Side-chain substitutions in a nanobody designed against KhpA

The target was the RNA-binding protein KhpA from Chloroflexota, possibly a single domain of it: MAETSDRNEEDTRDFSDEDGSPVDAMREMIEYIARALASNPDNVSVTDEGDGDHIFLRLSVDDEDKGKVIGRNGRVAQSMRSLLRVAAVKTDTRVSLEID

The starting binder was this nanobody: QVQLVETGGGLVQTGGSLRLSCKASGRVSSLRAMGWFRQAPGKERDFVAKIGLRDGSTTYADSVKGRFTISRDNASNMVYLLMNNLKPEDTAVYYCAATQSFVLNPYNPSLYQYWGQGTQVTVSS

A model of the two together, with the target as the first chain:
């Protein structure tokens, strides 16, 4: 029997469910990239909000790392947004990335 | 998207024990870590303990090591803090916190996006 919920148990999901959703994949991708670029990877976080039609990702880094994740002329941030846009096409969703 | 509710606080004598519980609801499968912070009057929130929800790894503040145990029940979406050998300096409001991110610096409250309302623990002399 699968660990996943049946039709009537969507509200009983638990911590161990790997939800595999496109939103989780997008968040993890940005998290991975930002940690690879940051001097303080331990203080990187990425969260998501919004509904199934529009996903808002928020990347938070230390002040000294903001320039690294934005890049000269915004090129790094634009690259991350391009990757998100391509990933979002597969699921017919809109995604926005905000860098705090 | 995630709600956290703490229970189990109360008044206890020095040397006593309490177990705090935190129930997570909503989009809980996205959570990577949960933990406990505490705040005494006039002080900042201080880290107490963190547990990784996927790997079960734990981290404790030095002031509580050996006395407190954080644990989880993933099937019920509960995280617990068992507090033994309580001291008056443990008196505080205890907050459950959660994050969608893997937490490498558990002392940083900014890495946690979701917070409960807190439960009071009072340790009397």
């Amino acid at each position: 029997m699968a660990e996943t919920s049946d039709r009537n148990e969507e509200d009983t999901r638990d911590f161990s469910d790997e939800d595999g959703s496109p939103v989780d994949a997008m968040r993890e991708m940005i998290e991975y990239i930002a940690r690879a670029l940051a001097s303080n990877p331990d203080n990187v976080s990425v969260t998501d909000e919004g509904d199934g039609d529009h996903i808002f990702l928020r990347l938070s880094v230390d002040d000294e790392d903001k320039g690294k994740v934005i890049g000269r002329n915004g090129r790094v941030a634009q690259s991350m947004r391009s990757l998100l846009r391509v990933a979002a096409v597969k699921t017919d969703t809109r995604v926005s990335l905000e860098i705090d | 998207q995630v709600q956290l509710v703490e229970t189990g606080g109360g008044l206890v004598q020095t040397g006593g024990s309490l177990r705090l519980s935190c129930k997570a609801s909503g989009r809980v499968s996205s959570l990577r870590a949960m933990g406990w912070f505490r705040q005494a009057p006039g002080k900042e929130r201080d880290f107490v303990a963190k547990i990784g929800l996927r790997d079960g790894s734990t981290t404790y503040a030095d002031s509580v090591k050996g006395r407190f145990t954080i644990s989880r029940d993933n099937a019920s979406n509960m995280v617990y803090l068992l507090m033994n050998n309580l001291k008056p300096e443990d008196t505080a409001v205890y907050y459950c916190a959660a994050t969608q991110s893997f937490v490498l610096n558990p002392y940083n409250p900014s890495l946690y996006q979701y917070w409960g309302q807190g439960t009071q623990v009072t340790v009397s002399s």

The site on KhpA was largely acidic. It comprised helical residues (Asp24, Arg27, Glu28, Glu31, Arg35), a strand (Ser45 to Glu49) and loops that included Phe15, Asp42 and Asn43. Both chains are numbered sequentially, without antibody-specific numbering, and every substitution was in the binder. All structures and outcomes were computed, and none was checked by experiment.

1. Asn105Thr altered a CDR3 residue that lay against target Asp42 and hydrogen-bonded to Asn43. With threonine present, the binder's hold was predicted to loosen, and the starting design remained the running best. The mutant had no reliable docked structure. Threonine is shorter and branched, so it probably could not reproduce the amide's bond.

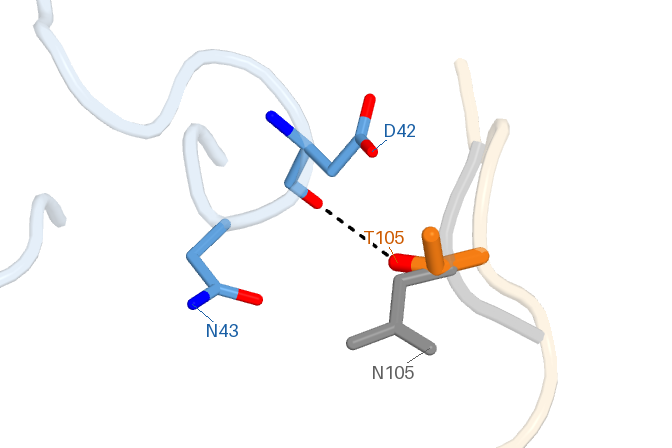
Asn105Thr beside target Asp42 and Asn43, with the old side chain gray, the new one orange and target residues blue. Each close-up shows one of several predicted models, with close polar atoms joined by dashes; the text goes by what most predictions agree on, which may be fewer bonds.

2. Leu111Thr replaced a CDR3 leucine that rested on target Asn43. The mutant showed reduced predicted binding and was discarded. Its position on the target was uncertain, but a smaller, more polar side chain would plausibly cover Asn43 less well.

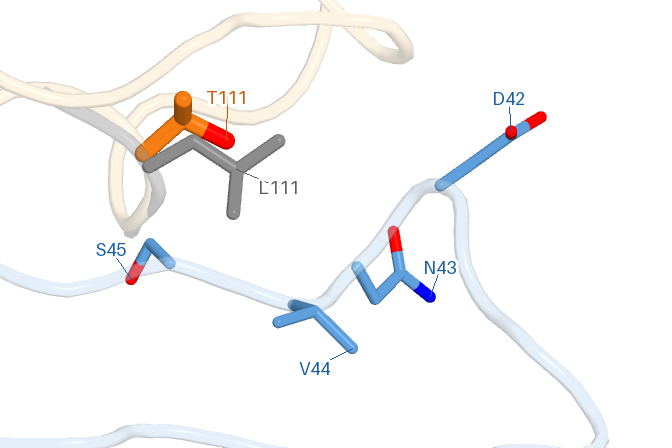
Leu111Thr with target residues Asp42 to Ser45.

3. Gln100Trp changed a CDR3 residue that packed against target Arg27, bonded to it through the backbone, and hydrogen-bonded to both the side chain and backbone of Asp48. Following the substitution, modelled binding was impaired, so glutamine stayed. No dependable binding mode emerged. A bulky indole probably could not fit this polar network as a flexible amide did.

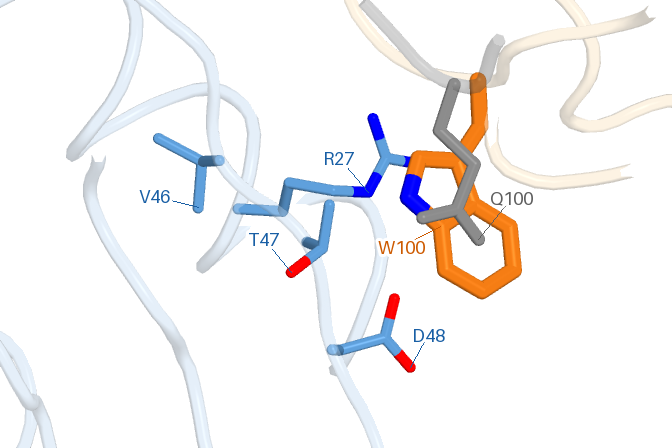
Gln100Trp near target Arg27, Thr47 and Asp48.

4. Leu104Phe and Leu111Glu together replaced the CDR3 leucines lying on target Asp42 and Asn43, respectively. Against the running best, the mutant was predicted to be worse, and neither substitution was kept. It could not be placed with confidence. Glutamate may have been repelled by the acidic surface, although its effect could not be separated from that of phenylalanine.

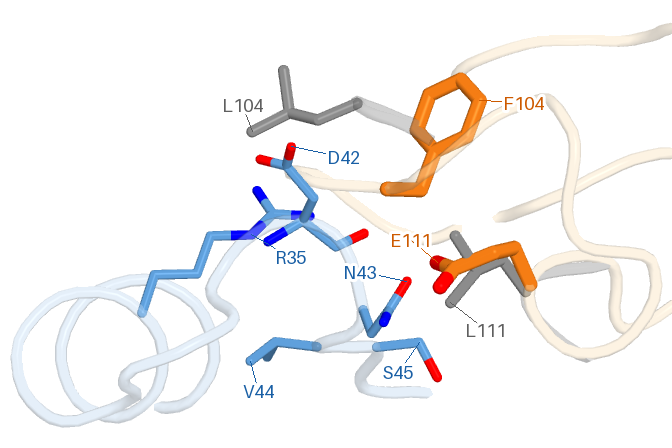
Leu104Phe and Leu111Glu laid onto the earlier design's pose, near target Arg35, Asp42 and Asn43.

5. Leu31Asn made a polar residue of a CDR1 leucine that only grazed target Phe15. The model suggested lower affinity, and leucine was retained. The mutant's placement was unreliable, and so slight a contact did not explain the loss. Leucine may have helped to shape its own loop.

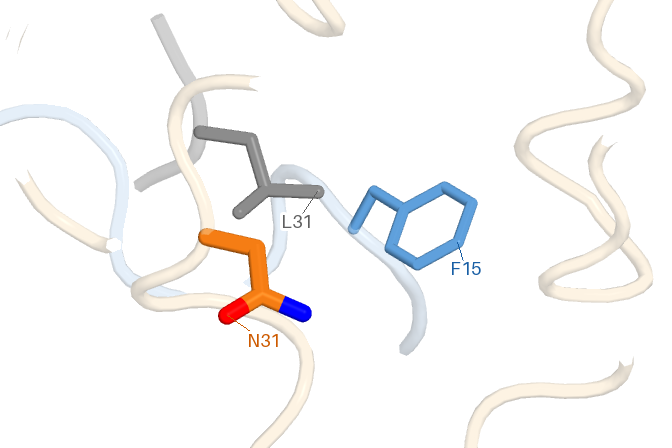
Leu31Asn beside target Phe15.

6. Ser30Thr and Ser101Pro were combined. In CDR1, Ser30 brushed target Asp19 and Arg27; in CDR3, Ser101 lay on target Ser45 and hydrogen-bonded to the Val46 backbone. With both substitutions, the hold was expected to weaken, and the pair was dropped. No convincing complex resulted. Proline lacks both a hydroxyl and a backbone NH, which might have broken the bond to the strand, but threonine could also have contributed.

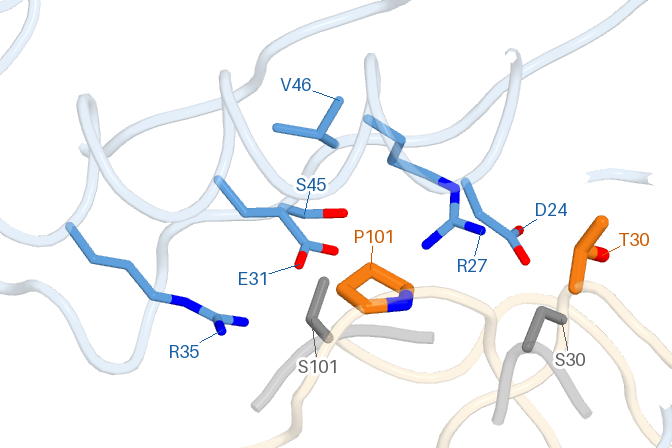
Ser30Thr and Ser101Pro near target Asp24, Arg27, Glu31, Ser45 and Val46.

7. Ala33Val enlarged a CDR1 residue that had no persistent contact with the target. This mutant showed improved predicted binding and became the running best. Valine made no steady contact either, but binder Asn105 gained a backbone-to-backbone hydrogen bond with target Asp42. The benefit was presumably indirect, perhaps through firmer packing within the nanobody that helped position CDR3.

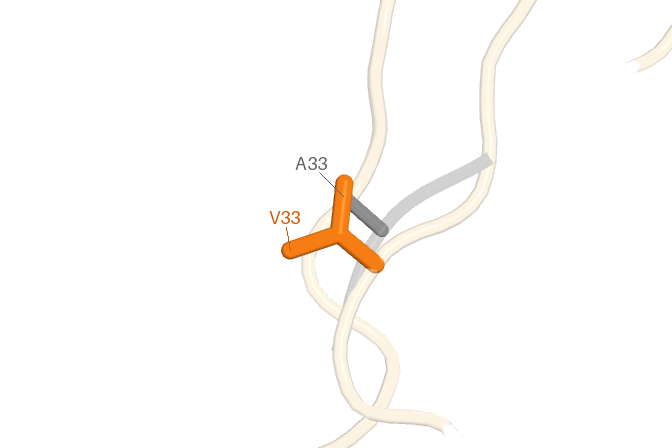
Ala33Val, with no target residue close enough to be drawn.

8. Ser101Asp placed a carboxylate where serine now hydrogen-bonded to target Glu31, in addition to its contacts with Ser45 and Val46. After this change, computed binding was severely impaired, and the Ala33Val design stood. No trustworthy pose was found. Aspartate would normally be unable to donate serine's hydrogen bonds, and it would probably repel Glu31.

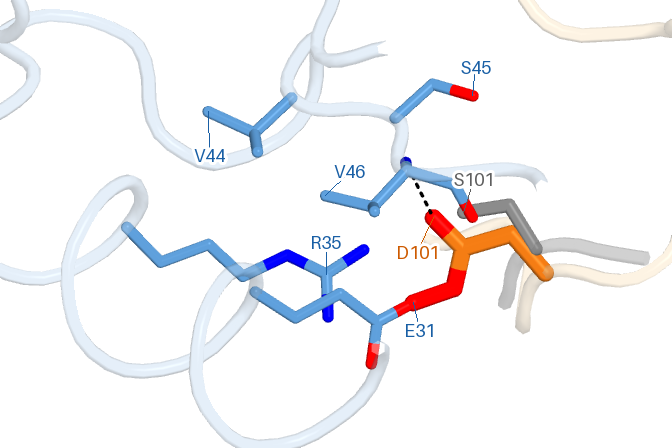
Ser101Asp among target Glu31, Arg35, Ser45 and Val46.

9. Arg54Ile and Ser101Pro replaced a CDR2 arginine that formed salt bridges with target Asp24 and Glu28, along with the serine linking Glu31 to the strand. Relative to the running best, the prediction was far worse, and both were rejected. The mutant lacked a credible docked position. Either the lost charge pairing or the lost hydrogen bonds could have been responsible.

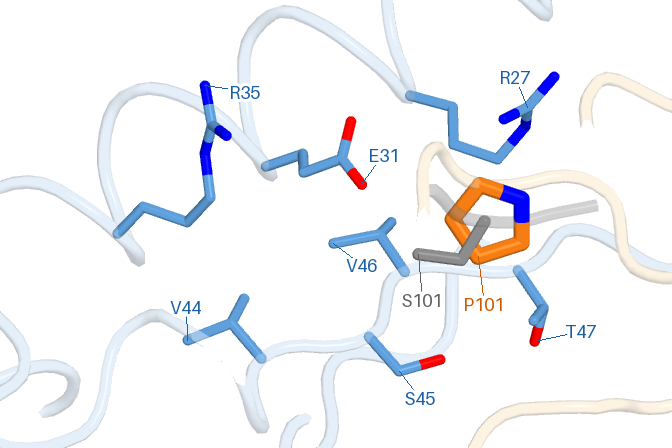
Ser101Pro, one of the paired substitutions, near target Glu31, Ser45 and Val46.

10. Ser30Gln and Arg32Leu both fell in CDR1. Ser30 lightly touched target Asp24 and Arg27, while Arg32 formed salt bridges with Glu28 and Glu31 despite lying near the like charge of target Arg27. The model put affinity far lower than before, so neither was adopted. The binding geometry was unresolved. Removing a positive charge from the acidic helix was a likely cause, though glutamine may also have crowded the interface.

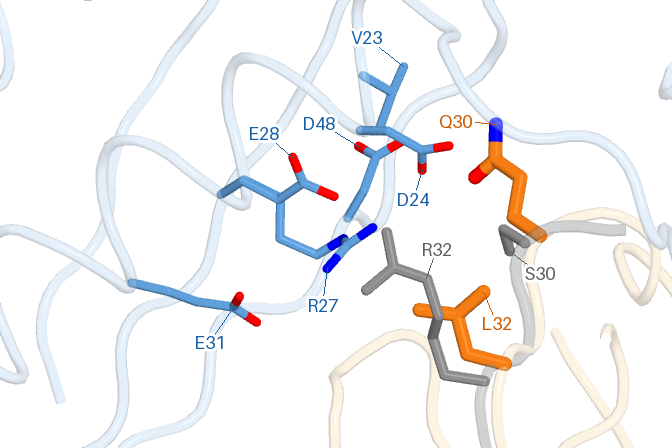
Ser30Gln and Arg32Leu facing target Asp24, Arg27, Glu28 and Glu31.

11. Ser30Ile changed that serine alone, at its marginal contact with target Asp24 and Arg27. With isoleucine in place, the hold was predicted to slacken, and serine stayed. Again there was no reliable structure. Every mutant with a larger residue here had fared worse, suggesting limited room, although only this one isolated the position.

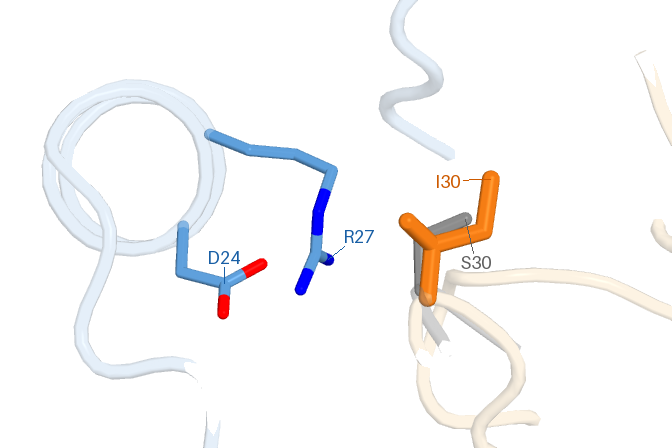
Ser30Ile near target Asp24 and Arg27.

12. Ser101Lys introduced a long, positive side chain in place of the serine bonded to target Glu31 and Val46. The mutant showed greatly reduced predicted binding and was set aside. It could not be docked convincingly, even though lysine might have paired with Glu31. Since both charges had failed here, small size and hydrogen-bond geometry probably mattered more than charge complementarity.

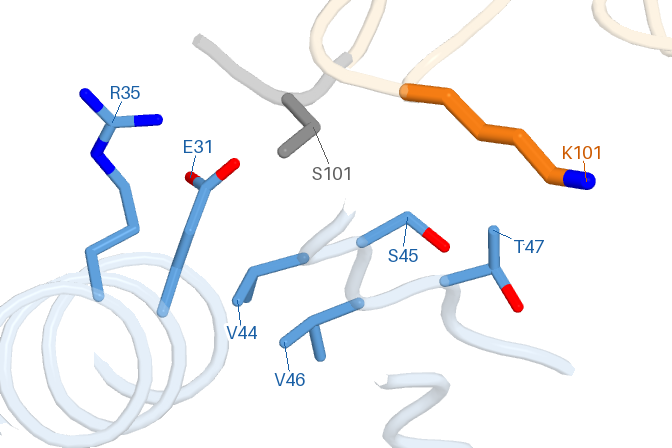
Ser101Lys among target Glu31, Arg35, Ser45 and Val46.

13. Arg27Lys exchanged one base for another at the CDR1 residue that formed a salt bridge with target Asp48. Following the exchange, modelled binding was essentially unchanged, and the running best kept arginine. Lysine made the same salt bridge, suggesting that either positive group could serve.

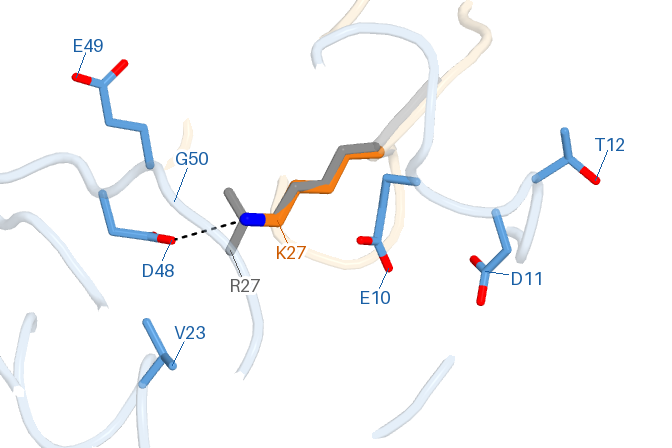
Binder Arg27Lys near target Asp11, Asp48 and Glu49.

14. Leu104Tyr and Tyr107Pro altered CDR3, where Leu104 packed against target Arg35 and Asp42 and Tyr107 had no lasting target contact. The mutant was predicted to bind better than the running best, and both substitutions were carried forward. Tyr104 lay on the same two residues, while Pro107 still made no steady contact. Backbone hydrogen bonds from binder Phe102 to target Arg35 and from Asn105 to Asp42 were lost, and the two chains' Arg27 residues came close, so the contacts did not readily explain the gain. A broader ring at 104 or a stiffer loop at 107 may have helped.

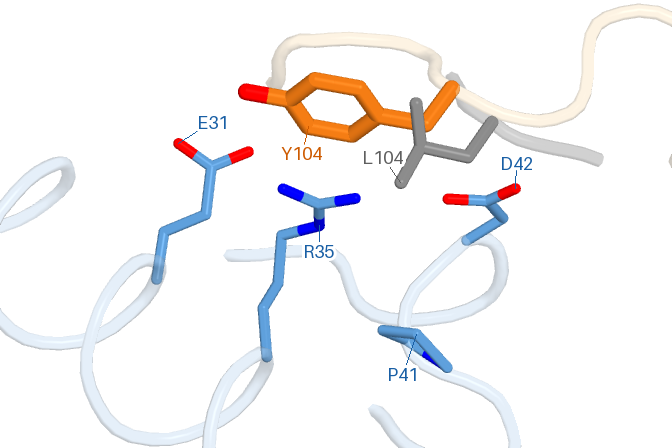
Leu104Tyr, one of the paired substitutions, beside target Glu31, Arg35 and Asp42.

15. Ser29Lys lengthened a CDR1 residue that rested on target Asp17. The model left affinity about where it was, and the substitution was not retained. Lysine only skimmed the target loop from Asp14 to Asp17, and binder Arg32 stopped packing against target Glu28. The added charge formed no salt bridge, which may explain why nearby acids brought no benefit.

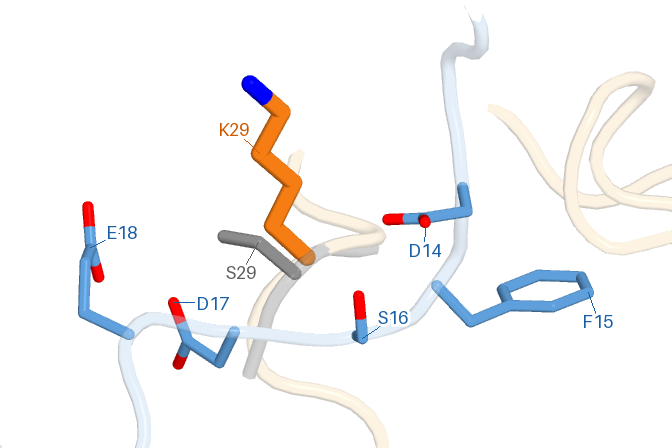
Ser29Lys alongside target residues Asp14 to Glu18.

16. Phe102Gly removed the CDR3 ring that packed against target Glu31. With glycine present, the hold was predicted to tighten greatly, and this mutant became the running best. Gly102 made a backbone hydrogen bond to Glu31, which also gained a salt bridge from binder Arg32 and a hydrogen bond from Tyr104. Arg32 no longer lay near target Arg27 or packed on Glu28, and binder Ser29 settled against target Arg13. The ring had probably kept polar partners from the carboxylate, and glycine's flexibility may have helped them reach it.

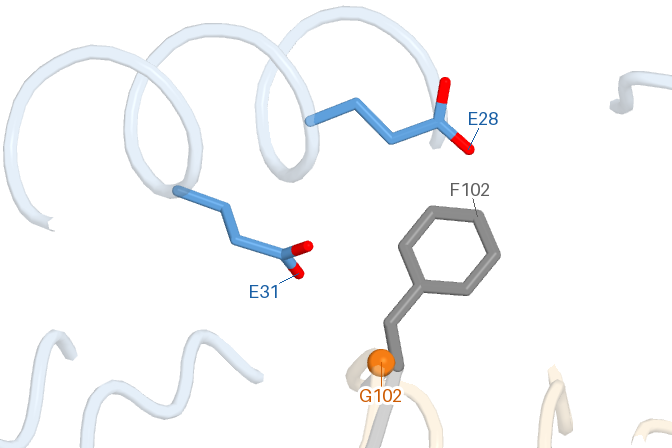
Phe102Gly beside target Glu28 and Glu31.

17. Ser29Gly and Leu53Lys replaced the CDR1 serine lying on target Arg13 and a CDR2 leucine packed against target Phe15. The mutant showed roughly unchanged predicted binding and was not carried forward. Gly29 just reached target Glu18, Lys53 found no steady partner, and binder Ala24, Val28 and Met34 all lost their packing on Phe15. That hydrophobic cluster may therefore have contributed less than its appearance suggested.

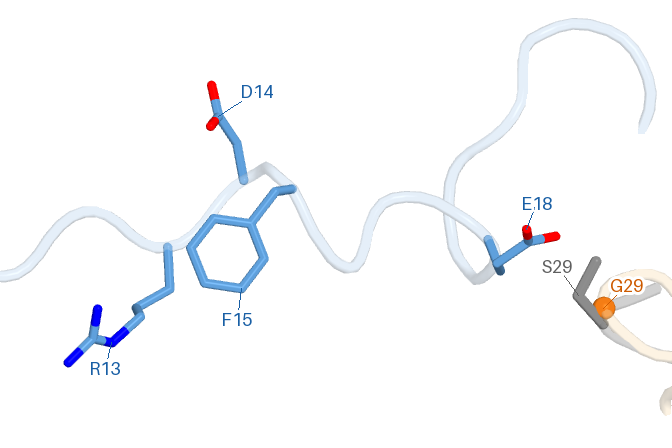
Ser29Gly, one of the paired substitutions, near target Arg13, Phe15 and Glu18.

18. Ser101Asp was tested again, now next to Gly102. Serine packed against target Ser45 and Val46 and hydrogen-bonded to Glu31 and the Val46 backbone. After the substitution, computed binding was badly impaired, and serine was kept. No dependable complex was obtained. Removing the neighbouring ring had apparently not made a carboxylate acceptable so close to Glu31.

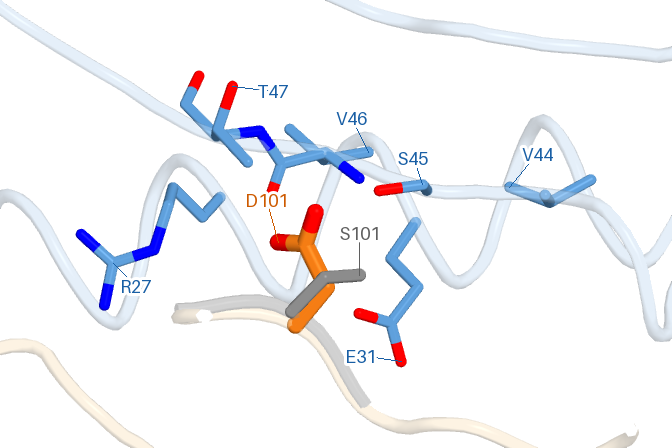
Ser101Asp laid onto the earlier design's pose, near target Glu31, Ser45 and Val46.

The best design overall was mutant 16, carrying Ala33Val, Phe102Gly, Leu104Tyr and Tyr107Pro. It had a confidently modelled interface and was predicted to bind far better than the starting nanobody. Its sequence was: QVQLVETGGGLVQTGGSLRLSCKASGRVSSLRVMGWFRQAPGKERDFVAKIGLRDGSTTYADSVKGRFTISRDNASNMVYLLMNNLKPEDTAVYYCAATQSGVYNPPNPSLYQYWGQGTQVTVSS

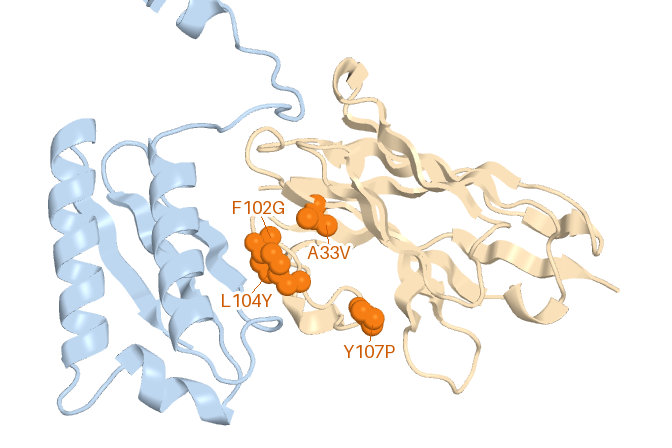
The final complex, with the target pale blue, the binder pale orange and the side chains that differ from the start as orange spheres.

The predictions favored a binder that surrounded target Glu31 with polar partners: Arg32, the small hydroxyl-bearing Ser101, the backbone of Gly102, and Tyr104. Along the target strand and adjoining loop, they favored amides at binder positions 100 and 105, bonding to Asp48 and Asn43, and leucine at 111 to cover Asn43. Either arginine or lysine served at binder position 27 opposite Asp48. Arg54 paired with target Asp24 and Glu28, although neither it nor Arg32 was changed alone. Valine at 33 appeared to give indirect support, and Pro107 was favored only as tested, together with Tyr104.

Position 29 and the packing around target Phe15 seemed more forgiving. The predictions disfavored charged residues at binder position 101, as well as the mutants with proline there, bulky rings at 100 and 102, a larger side chain at 30, and the polar replacements tried for Leu31 and Leu111.